Edits to a minibinder for a Flavihumibacter CHRD domain-containing protein

The target was a CHRD domain-containing protein from Flavihumibacter.

Target sequence: MQLKWKWMNLVCLLGIVLLFSSCKKDDAGPALQNETYPLVNLSSGSSQAAGTFRILEQSNGNAAVEINLDQAFRINGARLNAVIVTTEETSGSELVYANLGQIDGGSARVLINPVMQLSNNRAISYDDLTSRTGYTLKLLNGANVQASGQIQ

Starting minibinder sequence: SEEERIFEAERARFEALARAEFDKQIALFEARNGPASPSVRAGAERVLENSRAEFEPYLRKLIAKGVTNLERKVADDVDLFKLKLQVFLEKQ

In silico complex, binder last:
């Protein structure tokens, strides 16, 4: 009798959590968010899949960025500069929003945490990167864009 | 409503800080280049208008999500506007 009652309460609690997760999907719940975006290479004159990057919410609301470059686009001995850029619409000029630092082009798998806004050297939140459009992540080999992906 | 009151207060804060930054950047530009032409001033105003237009829907999303550090968010977007205004003025 007591065991059945405790089991029923556990099942109801799990059911409520599952329903909440299924019905809500959307907001300031305690679950940490993440989003995965494609990286492409455009150097051949057409878009080629080049890997992925992932934006991960940390417990303090900060963003972390995980970059995974496909084997075909890794460059042994290279150092790639990772940046997030945006466009000044009046002039069409590109500017750096965040400098993610250098990554090893040969391994090209890295987690950057925290992500820092360049202009003020403050940590960027998950919401800062994912709640609006116009940001692009780029992996640069000198002047060449080895890979890029839009943050939608 | 409370959300609308917060939105209006933070929007007004953005505008005041962004206008102060606008005035500062125009003064720096004019110290280096002489008086800003009407077309330069109009372009700079368009940079501010674009930044406001980007900030306002973002602010509504933050308020709806219950974000509590709105003062920091305003300051960060004013810094972004400053950077965009600097890039625009450097092209002039």

All structures and effects on binding described here were computed, and none was measured in a laboratory.

The first mutant carried glutamine in place of Asp76 and lysine in place of Asp77, both on the binder's third helix. Asp76 had hydrogen-bonded to target Asn120 and formed a salt bridge with target Arg122, while Asp77 had paired with target Arg132. Computed binding fell steeply, and no reliable pose emerged. Removing negative charge opposite the arginines probably did the damage, although neither edit was tested alone.

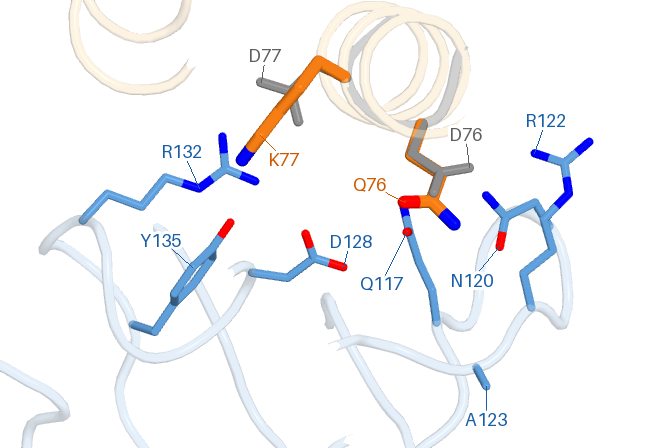
Glutamine and lysine in place of Asp76 and Asp77, laid onto the parent's pose near target Asn120, Arg122 and Arg132, with old side chains gray, new ones orange and target residues blue. Here and below, any dashes link polar atoms that lie close in one sampled model; some don't hold up in repeat predictions, and the text doesn't count them.

The starting design remained the parent, the best so far, and next received aspartate in place of Asn50, a second-helix residue hydrogen-bonded to target Thr90. Computed binding hardly moved. The aspartate lost that bond and sat near the like charge of target Glu88, which suggested a tolerant position, but the edit was not kept.

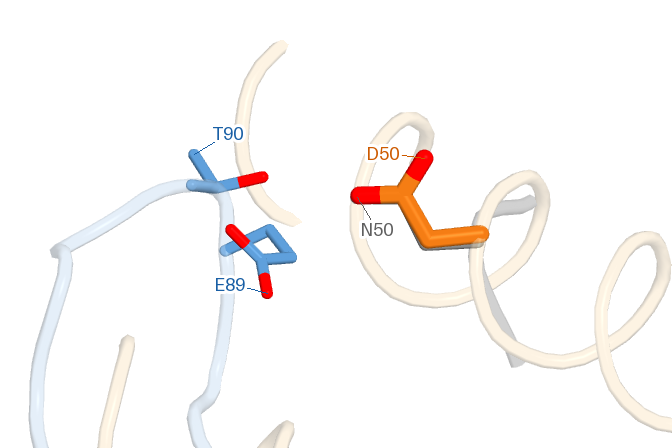
Aspartate in place of Asn50, beside target Glu89 and Thr90.

On the third helix, glutamate was tried in place of Asp79, which had hydrogen-bonded to target Asn120. Computed binding again stayed level, and the parent stood. The longer acid rested against target Ser119 instead, apparently trading one modest contact for another.

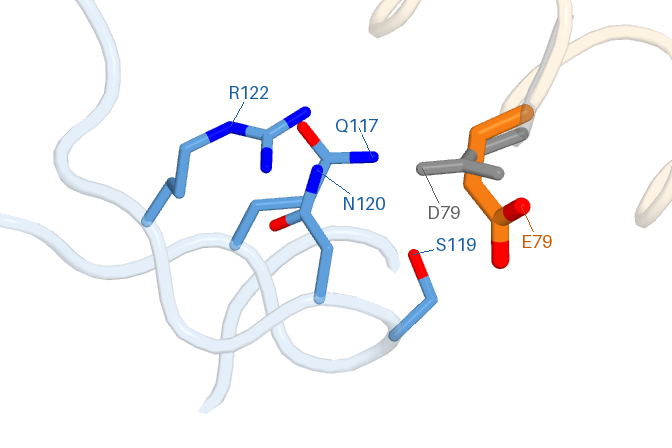
Glutamate in place of Asp79, near target Ser119 and Asn120.

A turn further along, arginine was put in place of Leu83, which had lain against target Leu95. Computed binding went up, and this mutant became the parent. The arginine retained the Leu95 contact and also reached target Ser119. Its long hydrocarbon stem could plausibly stand in for leucine, while its charged tip suited the polar surroundings.

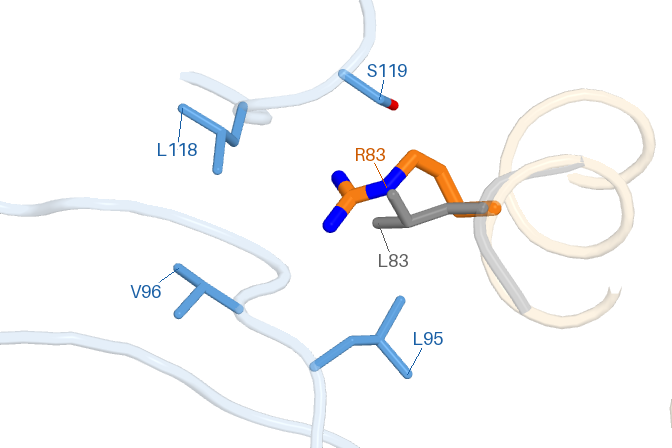
Arginine in place of Leu83, with target Leu95 and Ser119.

The next mutant had glutamate in place of Arg72, a third-helix residue close to the like charge of target Arg122. There was no appreciable change in computed binding, and the edit was dropped. The glutamate did form a salt bridge with Arg122, but exposed ion pairs often gain little because water already stabilizes both partners.

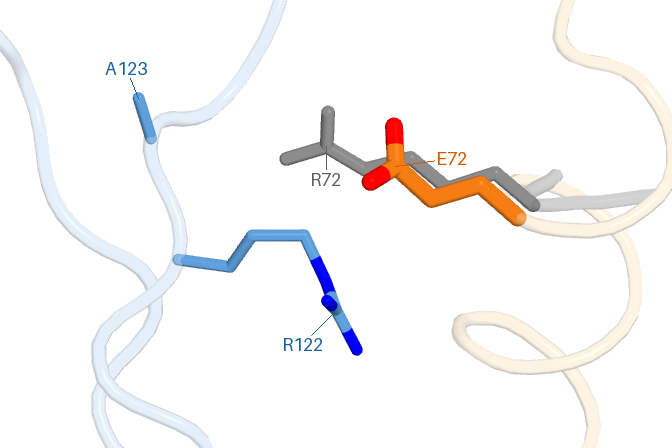
Glutamate in place of Arg72, near target Arg122 and Ala123.

Near the binder's C-terminus, asparagine was introduced in place of Lys91, which had only grazed target Ser91 and Ser93. Computed binding held steady, so the parent was unchanged. The asparagine hydrogen-bonded to Ser93, but at the rim of the interface this was probably little better than a bond to water.

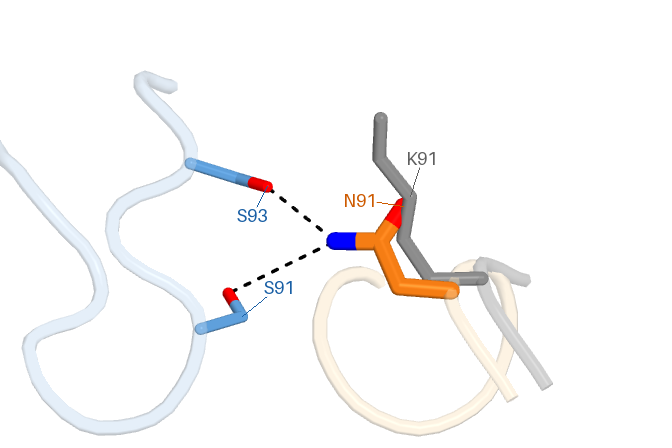
Asparagine in place of Lys91, beside target Ser91 and Ser93.

Isoleucine was then tried in place of Val47, which sat on the second helix against target Glu88. This lowered computed binding, and valine was retained. The isoleucine still met Glu88, while binder Lys61 no longer packed against target Ser131. The extra bulk may have nudged the helix, though the contacts gave no firm explanation.

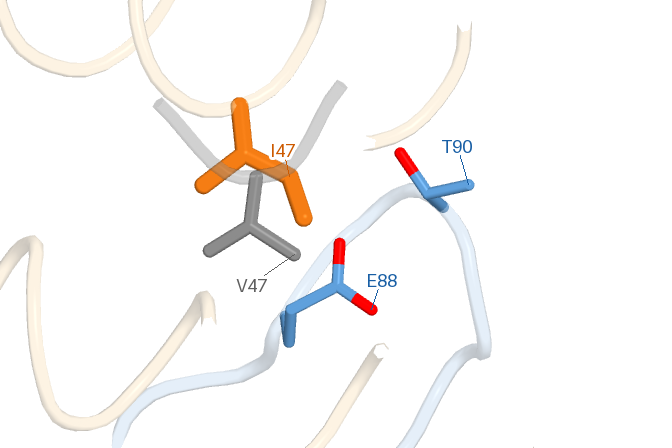
Isoleucine in place of Val47, near target Glu88 and Thr90.

Further along that helix came leucine in place of Lys61, which had rested on target Ser131 and hydrogen-bonded to its backbone. Computed binding went down, and the edit was discarded. Leucine, shorter and unable to donate a side-chain hydrogen bond, scarcely reached Ser131. New bonds from binder Glu54 to target Arg132 and Tyr135 evidently did not compensate.

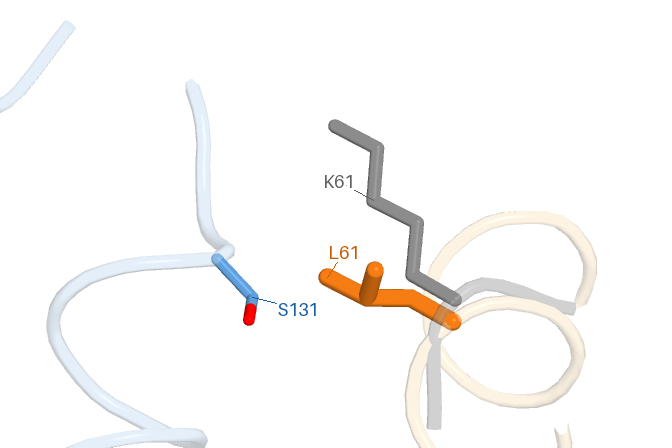
Leucine in place of Lys61, opposite target Ser131.

Another second-helix mutant carried phenylalanine in place of Tyr58, whose ring had lain against target Asp128, Ser131 and Arg132 with its hydroxyl bonded to Asp128. Computed binding rose, and the edit was carried forward alongside Arg83. The phenylalanine kept the same packing without the hydrogen bond. The ring therefore seemed to be the useful part, although the contacts did not show why losing the hydroxyl helped.

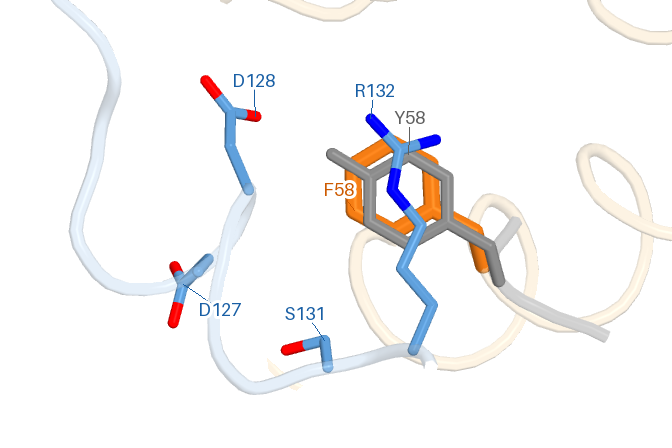
Phenylalanine in place of Tyr58, among target Asp128, Ser131 and Arg132.

Two edits were then combined, leucine in place of Gly43 on the second helix and asparagine in place of Lys73 on the third. Gly43 had just brushed target Thr90, whereas Lys73 had hydrogen-bonded to target Ser125 and formed a salt bridge with target Asp128. Computed binding declined, and neither edit was kept. The leucine settled against Thr90, but the asparagine found no consistent partner. The lost salt bridge was a likely cause, though the edits were not separated.

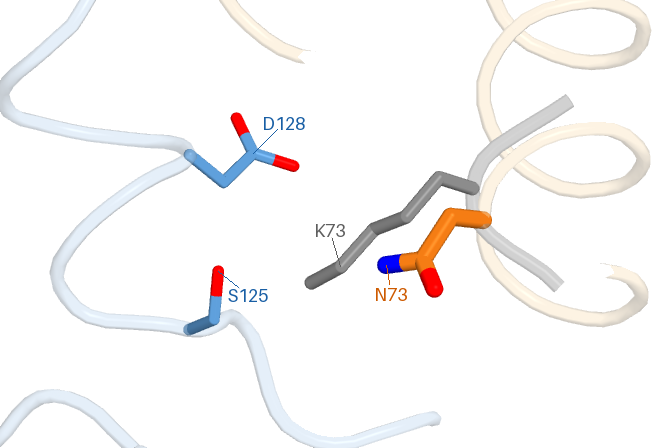
Asparagine in place of Lys73, near target Ser125 and Asp128.

The following mutant had glutamate in place of Lys84, which lay on the third helix against target Glu88 and Leu95. Computed binding dropped, leaving the parent as it was. The glutamate stayed against Glu88 but lost Leu95, and binder Lys65 gave up its salt bridge with target Asp127. A shorter, negative side chain probably made a poor neighbour for this acidic stretch of the target.

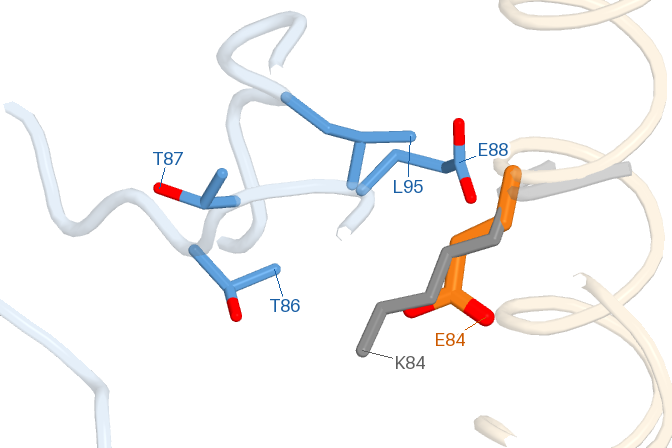
Glutamate in place of Lys84, with target Thr86, Glu88 and Leu95.

Glutamate in place of Pro57 was next paired with isoleucine in place of Lys91. Pro57, in the second helix, had no lasting contact with the target, and Lys91 only skimmed target Ser91 and Ser93. Computed binding increased, and both edits passed into the parent. The glutamate lightly touched target Thr133, and the isoleucine remained at the fringe of the serines. Binder Glu54, however, gained a salt bridge with target Arg132 and both packed on and hydrogen-bonded to target Tyr135. Removing a proline may have relaxed the helix, but neither edit could be credited alone.

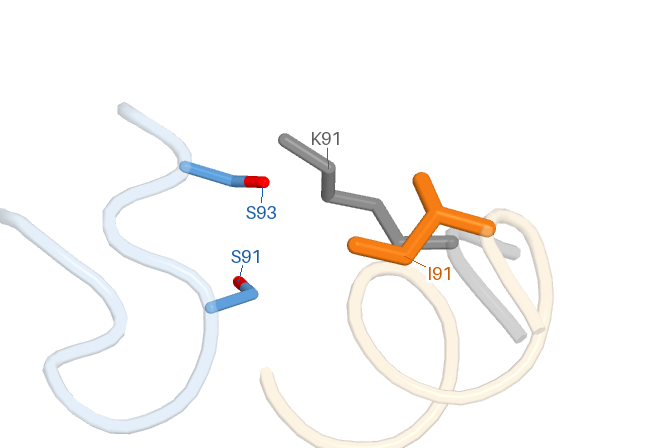
Isoleucine in place of Lys91, beside target Ser91 and Ser93.

This parent received threonine in place of Lys61, which now lay against target Ser131 and hydrogen-bonded to target Thr133. Computed binding went down, so lysine stayed. Threonine kept the Ser131 contact but not the bond to Thr133, which binder Glu57 took up, and binder Lys65 lost its hold on target Asp127. Together with the leucine mutant, this suggested that the position needed the reach and terminal amine of lysine.

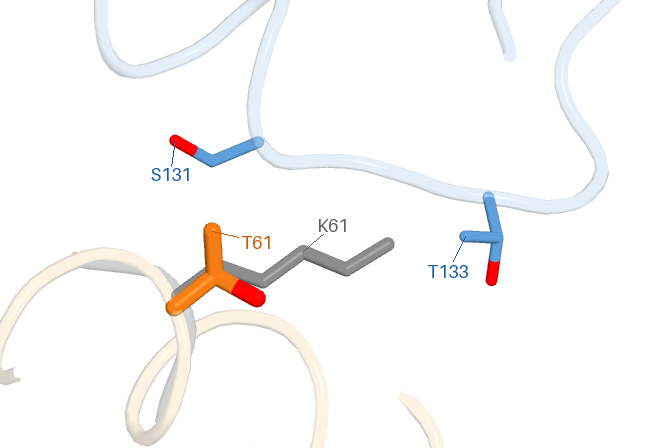
Threonine in place of Lys61, near target Ser131 and Thr133.

An earlier edit was then reversed, with tyrosine in place of Phe58, the ring lying against target Asp128, Ser131 and Arg132. Computed binding was essentially unaltered, and phenylalanine was retained. The hydroxyl bonded to Asp128 again, while binder Glu54 lost its contacts with target Arg132 and Tyr135. These changes may have offset each other, and the earlier advantage of phenylalanine appeared to depend on the surrounding sequence.

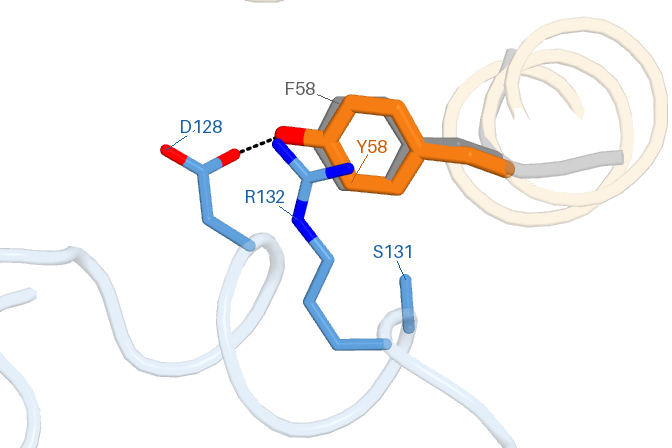
Tyrosine in place of Phe58, among target Asp128, Ser131 and Arg132.

A further second-helix mutant combined tyrosine in place of Arg46, which had rested on target Thr90, with glutamine in place of Phe58, which had covered target Asp128, Ser131 and Arg132. Computed binding plunged, and both edits were rejected. The complex could not be placed with confidence, so no new contacts could be read. Losing the broad aromatic face at position 58 was a plausible cause, but the tyrosine at 46 may have contributed.

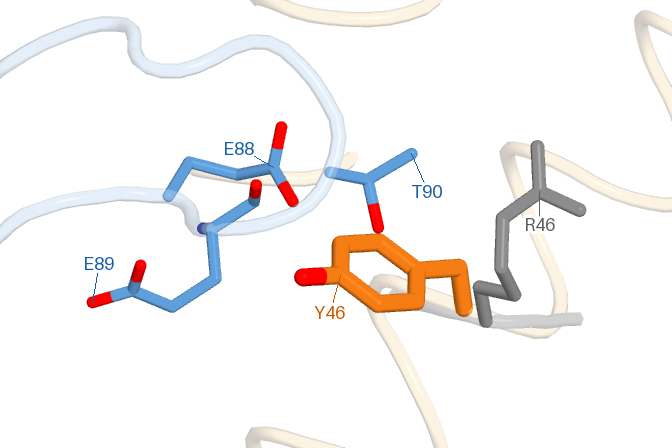
Tyrosine in place of Arg46, laid onto the parent's pose near target Glu88, Glu89 and Thr90.

The best design overall was thus the parent carrying Glu57, Phe58, Arg83 and Ile91. Its computed binding was far above that of the starting design, and its interface was predicted with confidence.

Final minibinder sequence: SEEERIFEAERARFEALARAEFDKQIALFEARNGPASPSVRAGAERVLENSRAEFEEFLRKLIAKGVTNLERKVADDVDLFKRKLQVFLEIQ

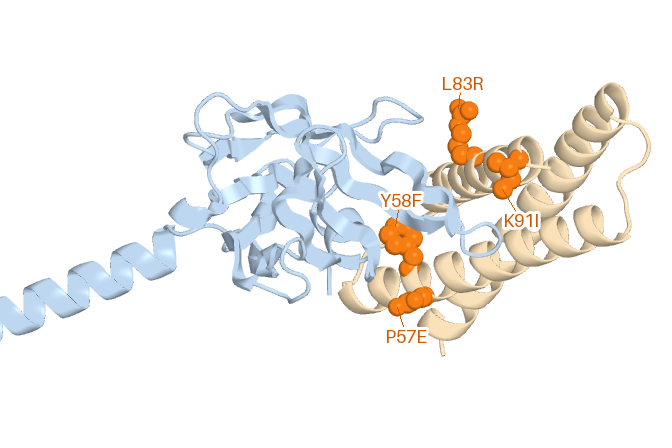
The final complex, with the target pale blue, the binder pale orange and the side chains that differ from the start as orange spheres.

Taken together, the predictions favored a binder that met the target's charged surface with complementary charges and a well-placed ring. On the second helix, they favored an aromatic residue at 58 over target Asp128, Ser131 and Arg132, with phenylalanine at least as good as tyrosine. They also favored lysine at 61 reaching target Ser131 and Thr133, and valine rather than isoleucine at 47. Binder Glu54 and Lys65 supported this face in the final model, though neither was edited.

On the third helix, the predictions favored aspartates at 76 and 77 opposite target Arg122 and Arg132, and lysine at 73 opposite target Asp128, all on the evidence of paired edits. Long basic side chains were preferred at 83 and 84, near target Ser119, Leu95 and Glu88. Binder positions 50, 72, 79 and 91 tolerated the changes tried, and a new polar contact at 72 or 91 brought no predicted gain. The changes to avoid were stripping the aspartate pair of its charge, shortening Lys61, placing an acid at 84 and, less certainly, giving up the ring at 58.